# Side-chain requirements for a minibinder against MsrA

The target was peptide methionine sulfoxide reductase MsrA from Bacteroidota, an enzyme that repairs oxidized methionine.

Target sequence: MIEKIILAAGCFWSVQYKLSELNGVKNTTAVYAGGTKDNPTYEDVCSDTTGHAEAVLVEYDSSILPTASLIEYFFQIHDASQKDRQGPDIGSQYRSAIFYFNEEQRIVAEKVKIDTPKQNRYYRNLQIQTEILPAVKFFIAENYHQNYYKKKGY

Starting binder, a helical protein of 67 residues: MKLLEELEIYLKHEKEIEEGFQVWKEYDEKKITPELQKRLKKIKKFFWKNPEAHNAFRIFFYIFFKR

The site on the target combined a loop from Arg85 to Tyr94, the neighbourhood of Cys11 and Trp13, and helical surfaces around Tyr42 and Tyr149. Each step edited the parent, the best binder found up to that point. All structures and effects were computed, and none was measured experimentally.

## 1. Glu6Pro + Tyr27Leu

Glu6Pro + Tyr27Leu, both in helix 1, was predicted to be very harmful. Pro6 lost the glutamate's hydrogen bond to target Tyr154, while Leu27 still lay against target Ile90. Proline may have disturbed the helix, or leucine may have covered Ile90 less well than an aromatic ring.

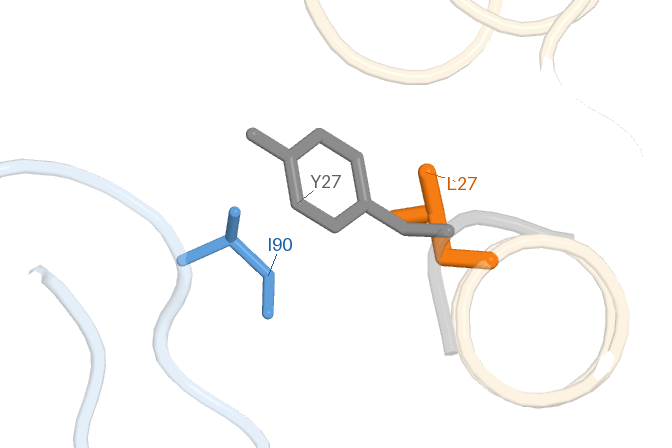
Tyr27Leu beside target Ile90, with the old side chain gray, the new one orange and target residues blue, as in all close-ups. The close-ups each come from a single predicted structure, whose polar contacts are dashed; only those that persist from model to model count as bonds in the text.

## 2. Phe57Lys + Arg58Trp

Phe57Lys + Arg58Trp in helix 3 was strongly harmful in the prediction. Lys57 took over the arginine's salt bridge to target Asp89. Trp58 left target Cys11 to lie along Gln86 to Asp89, and binder Tyr62 lost its contact with target Pro88. Keeping a charge pair was not enough, perhaps because the bulky indole disturbed the fit around the loop.

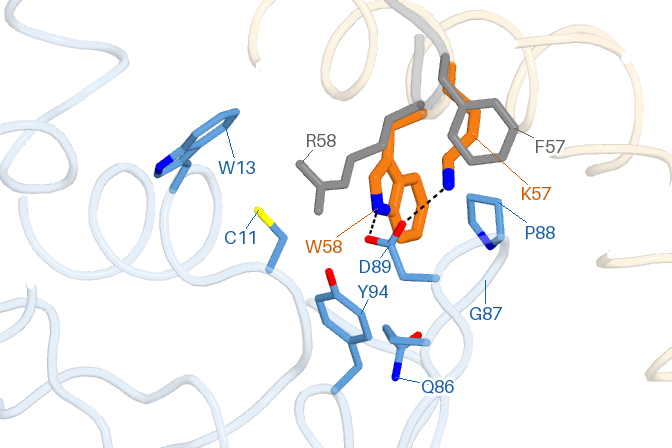
Phe57Lys + Arg58Trp with target Cys11, Trp13 and Gln86 to Asp89.

## 3. Tyr27Gln + Lys44Asn

A large predicted penalty followed Tyr27Gln + Lys44Asn. In helix 2, Asn44 preserved the hydrogen bond to the backbone of target Ile90 but lacked the lysine's bond to target Gln93. Gln27 still touched Ile90, although a polar amide is a poor partner for a hydrocarbon side chain. Either edit could have been responsible.

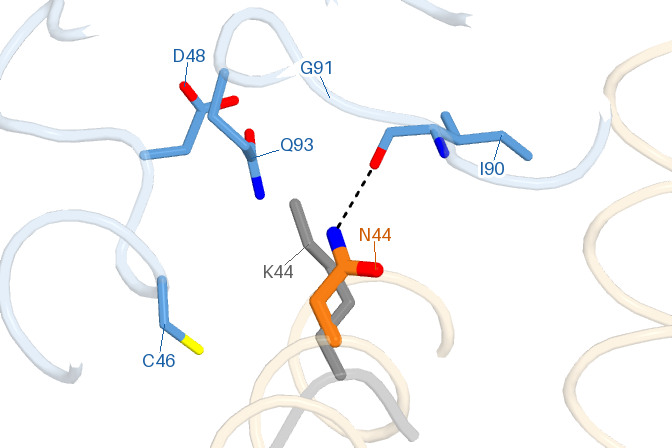
Lys44Asn near target Ile90 and Gln93.

## 4. Arg58Met + Tyr62Met

Arg58Met + Tyr62Met was predicted to be harmful. Met58 rested against target Cys11 and Trp13 but gave up the salt bridge to Asp89, and Met62 did not retain the tyrosine's contact with target Pro88. Helix 3 thus loosened its hold on the loop at both positions.

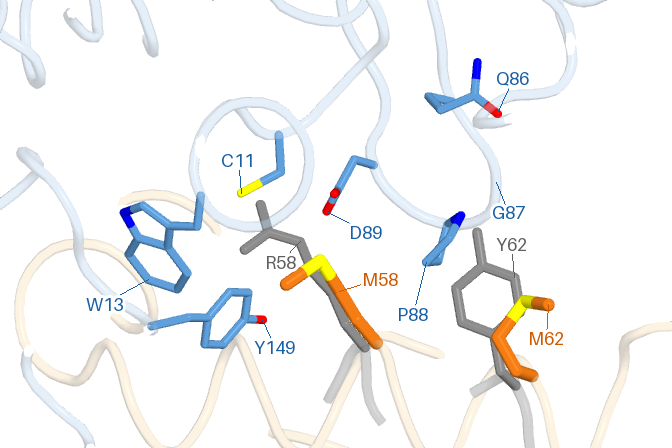
Arg58Met + Tyr62Met with target Cys11, Trp13, Pro88 and Asp89.

## 5. His54Asn + Phe61Ile

The prediction for His54Asn + Phe61Ile was severely harmful. Asn54 exchanged a hydrogen bond to target Asp89 for contact with target Trp13. Ile61 reached target Pro88 but no longer Gly87, and binder Tyr62 also lost Pro88. New polar contacts from helix 1 to target Lys152 apparently could not offset the weaker coverage of the loop.

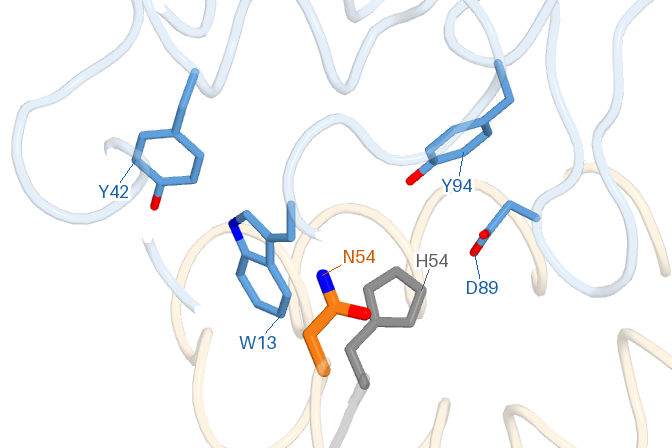
His54Asn among target Trp13, Tyr42, Asp89 and Tyr94.

## 6. Asp28Ser + Ile59Val

Asp28Ser + Ile59Val was predicted to be harmless, with no clear gain, so the parent stayed. Ser28 lost the salt bridge to target Arg85, and Val59 gave up only a marginal contact with target Tyr154. The bridge seemed dispensable, though new backbone hydrogen bonds, including one from binder Trp24 to target Gly87, may have compensated.

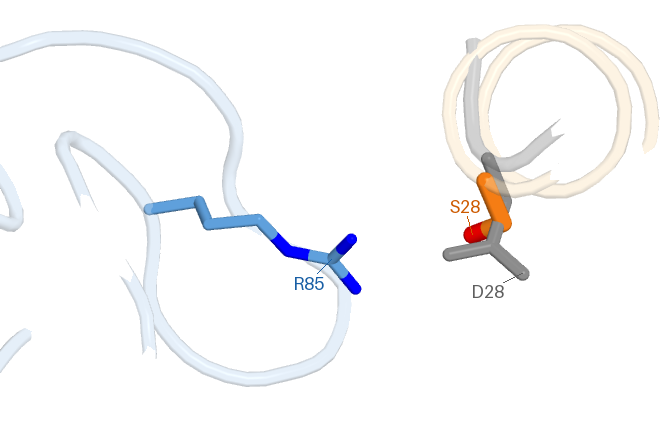
Asp28Ser beside target Arg85.

## 7. Arg58Ile + Ile59Phe

Arg58Ile + Ile59Phe came out as harmful in the models. Ile58 only grazed target Cys11, Pro88 and Asp89 and formed no salt bridge, while Phe59 found no stable partner on the target. The cost could have come from the lost contacts or from accommodating a larger ring at position 59.

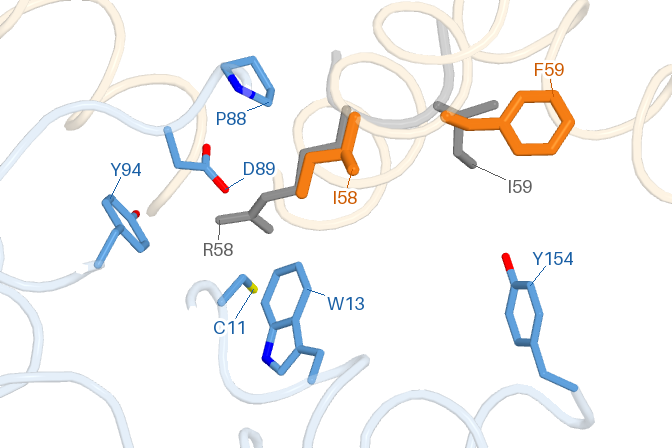
Arg58Ile + Ile59Phe with target Cys11, Pro88, Asp89 and Tyr154.

## 8. Asp28Glu + Trp48Ala

Asp28Glu + Trp48Ala was predicted to be helpful and became the new parent. Glu28 maintained the salt bridge to target Arg85 with a longer side chain. In helix 2, Trp48 had leaned on target Tyr42 and Glu43, whereas Ala48 sat against Tyr42 and Cys46. Binder Lys2 also gained a hydrogen bond to the backbone of target Lys152. Removing the indole may have let the helix settle better, but neither edit was tested alone.

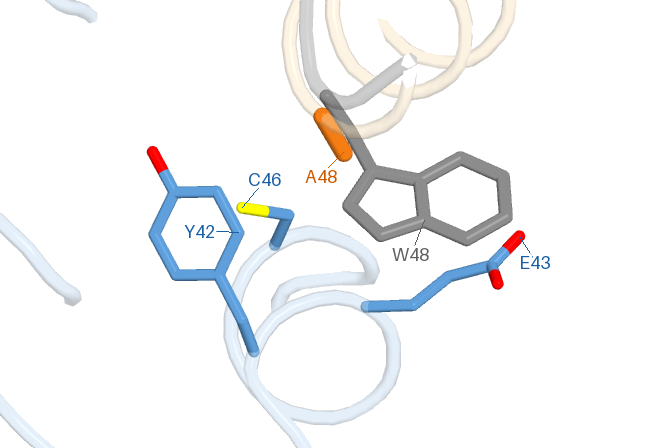
Trp48Ala facing target Tyr42, Glu43 and Cys46.

## 9. Phe57Leu + Arg58Tyr

Phe57Leu + Arg58Tyr was predicted to do great harm. Leu57 remained on target Pro88, but Tyr58 abandoned target Cys11 and Asp89 for Ser14. Together with step 2, this suggested that a rigid ring fitted poorly at position 58, although both steps had also removed binder Phe57.

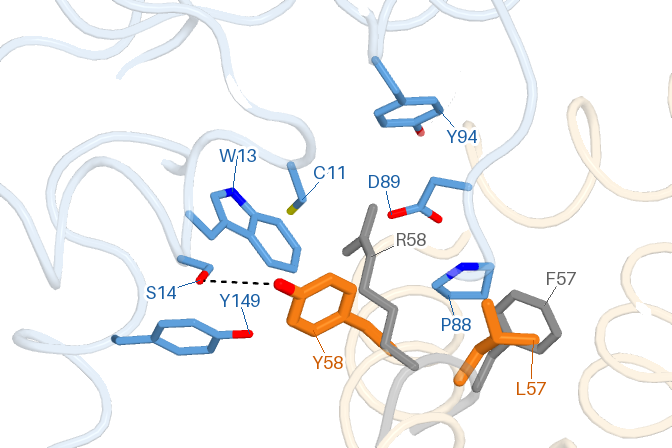
Phe57Leu + Arg58Tyr with target Cys11, Ser14, Pro88 and Asp89.

## 10. Tyr27Trp + Glu28Ser

Tyr27Trp + Glu28Ser was neutral in the prediction and was not kept. Trp27 covered target Ile90 as tyrosine had, consistent with this position suiting an aromatic ring. Serine at position 28 again removed the salt bridge to target Arg85 without evident cost.

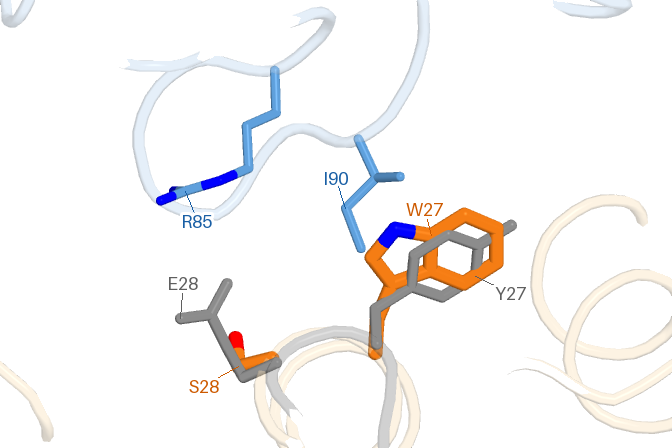
Tyr27Trp + Glu28Ser next to target Arg85 and Ile90.

## 11. Trp24Leu + Arg58Met

The models rated Trp24Leu + Arg58Met harmless, leaving the parent in place. Leu24 in helix 1 kept the contact with target Pro88 and added Ile90. Met58 lay against target Cys11, Trp13, Pro88 and Asp89, so nonpolar packing may have substituted for the salt bridge. This cast suspicion on Tyr62Met in step 4, although the parents differed.

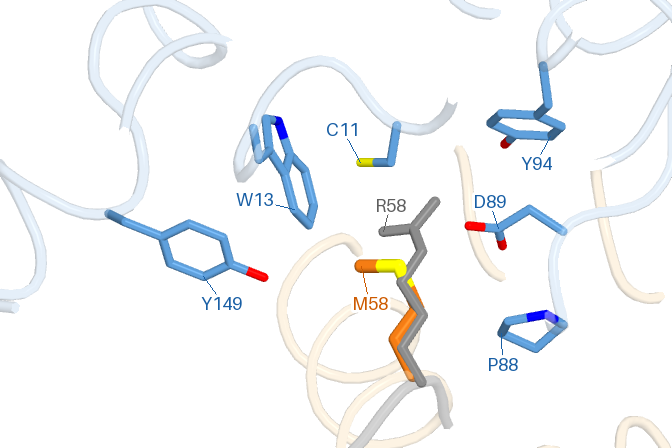
Arg58Met among target Cys11, Trp13, Pro88 and Asp89.

## 12. Glu28Gln + Lys45Asn

Glu28Gln + Lys45Asn made no appreciable predicted difference and was set aside. Uncharged Gln28 merely brushed target Arg85, and position 45 in helix 2 had no lasting target contact before or after. Binder Lys44 gained a salt bridge to target Asp48. Once more, a charge at position 28 appeared optional.

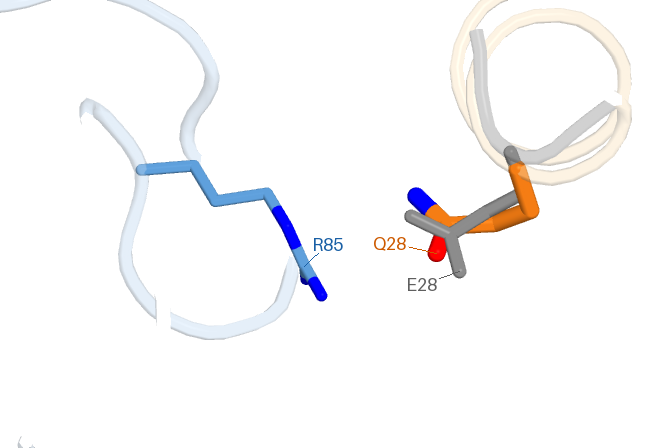
Glu28Gln beside target Arg85.

## 13. Pro51Val + Arg58Val

Pro51Val + Arg58Val was predicted to be harmless but was not adopted. In helix 3, Val51 kept target Trp13 and lost Tyr144, while Val58 scarcely reached target Pro88 and Asp89. The contacts did not explain why these losses were tolerated, but the arginine was evidently not essential in every context.

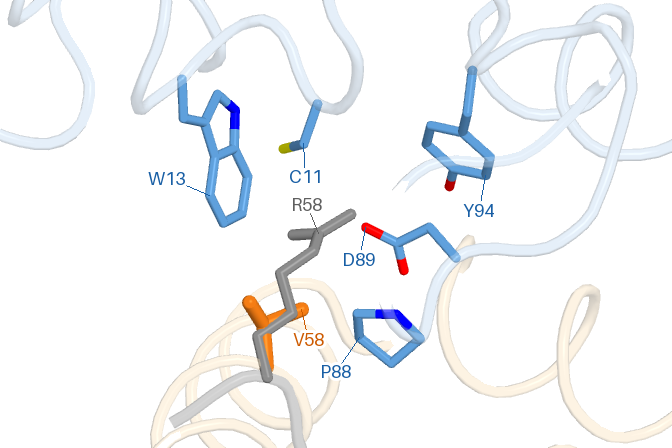
Arg58Val near target Cys11, Pro88 and Asp89.

## 14. Pro51Glu + Arg58Trp

For Pro51Glu + Arg58Trp, the predicted effect was very harmful. Glu51 left target Tyr144 but gained a hydrogen bond to Tyr148 and a salt bridge to Lys152. As in step 2, Trp58 lay along the target loop and binder Tyr62 lost target Pro88. This repetition implicated tryptophan, here with Phe57 intact, though a charge beside target Trp13 may also have been costly.

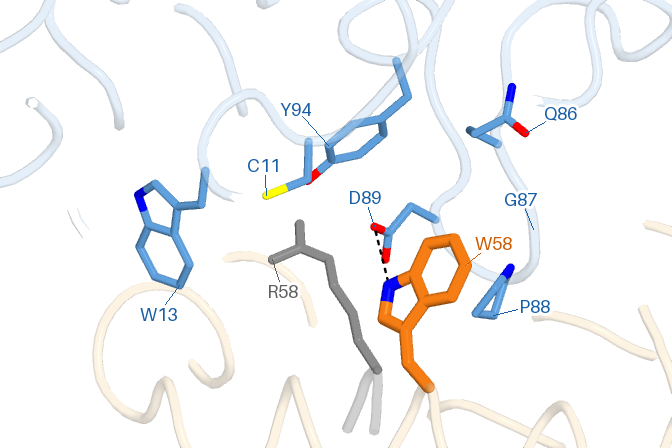
Arg58Trp with target Cys11 and Gln86 to Asp89.

## 15. Glu28Thr + Ala48Arg

Glu28Thr + Ala48Arg proved harmless in the models, and the parent was retained. Thr28 touched target Arg85 without a charge pair. Arg48 lay across target Tyr42, Glu43 and Cys46, suggesting that the position could accept a long, flexible side chain as well as a small one.

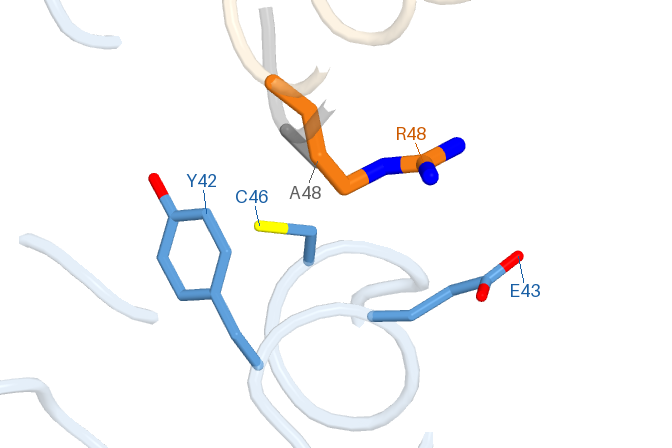
Ala48Arg facing target Tyr42, Glu43 and Cys46.

## 16. Tyr27Leu + Phe61Leu

Tyr27Leu + Phe61Leu was predicted to be harmful. Leu27 hardly met target Ile90, and Leu61 kept target Pro88 but lost Gly87. Binder Phe57 also left Pro88, and binder Lys44 lost its hydrogen bond to target Gln93. Smaller aliphatic groups probably covered the loop less well than the rings had.

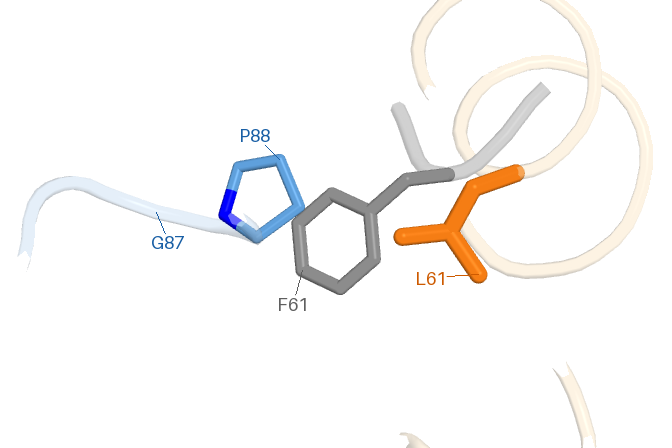
Phe61Leu over target Gly87 and Pro88.

## 17. Leu40Tyr + Arg58Met

Leu40Tyr + Arg58Met was highly harmful by prediction. In helix 2, Tyr40 stayed on target Ile90 and added a hydrogen bond to its backbone. Met58 touched target Pro88 and Asp89 but missed Cys11. Since methionine had been tolerated in step 11, the larger tyrosine may have crowded the loop, unless Leu24 had supplied compensation there.

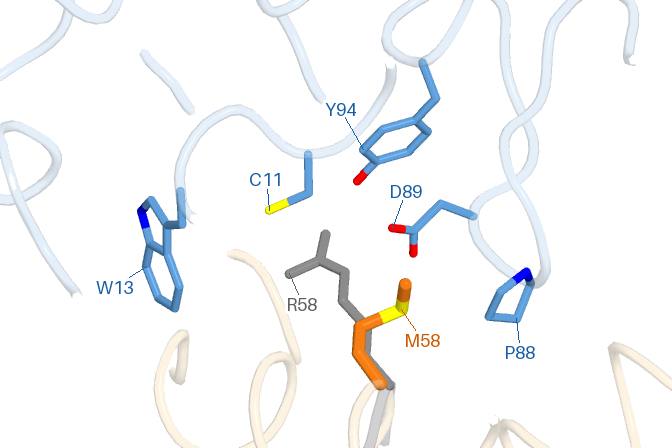
Arg58Met with target Cys11, Trp13, Pro88 and Asp89.

## 18. Tyr27Trp + Pro51Leu

Tyr27Trp + Pro51Leu was predicted to be helpful and replaced the parent. Trp27 maintained the contact with target Ile90. Leu51 kept the proline's partners, target Trp13 and Tyr144, and extended to Tyr42 and His145. Fuller nonpolar packing among these rings was the likelier source of the gain, since Trp27 had been part of a neutral pair in step 10, but no variant isolated it.

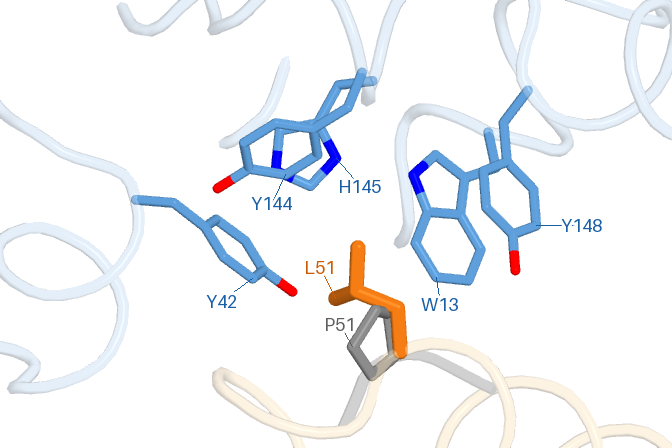
Pro51Leu among target Trp13, Tyr42, Tyr144 and His145.

## What the target favored

The best design carried Tyr27Trp + Asp28Glu + Trp48Ala + Pro51Leu. It was predicted to improve on the start, and its interface was modelled with confidence.

Final sequence: MKLLEELEIYLKHEKEIEEGFQVWKEWEEKKITPELQKRLKKIKKFFAKNLEAHNAFRIFFYIFFKR

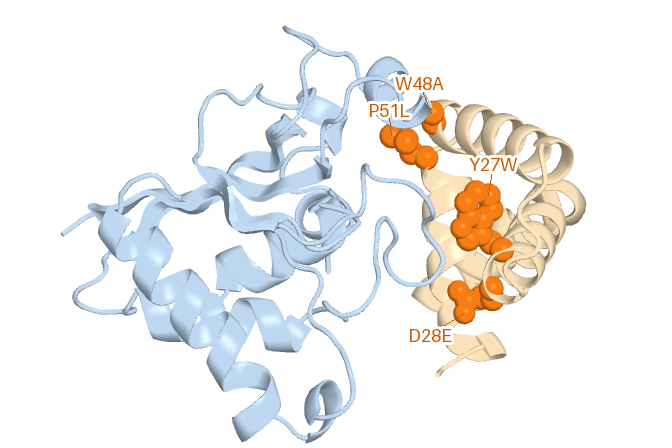
The final complex, with the target pale blue, the binder pale orange and side chains that differ from the start as orange spheres.

The predictions favored close coverage of the target loop from Gly87 to Ile90. On the binder, this meant aromatic residues at 57, 61 and 62 over target Pro88, tryptophan or leucine at 24, and an aromatic at 27 with leucine at 40 against target Ile90. Binder Lys44 and His54 supplied hydrogen bonds to the same loop, and Arg58 paired with target Asp89, although methionine or valine could replace it in some combinations. Beyond the loop, the models favored binder Leu51 among the target's aromatic rings and alanine or arginine at 48, while position 28 accepted varied polar residues.

Because edits came in pairs, the cautions remained inferences. The predictions argued most consistently against aromatic rings at binder position 58 and against removing those at 27, 57 and 61, and more tentatively against proline at 6 or tyrosine at 40. New polar contacts elsewhere did not rescue designs that had lost their fit to the loop.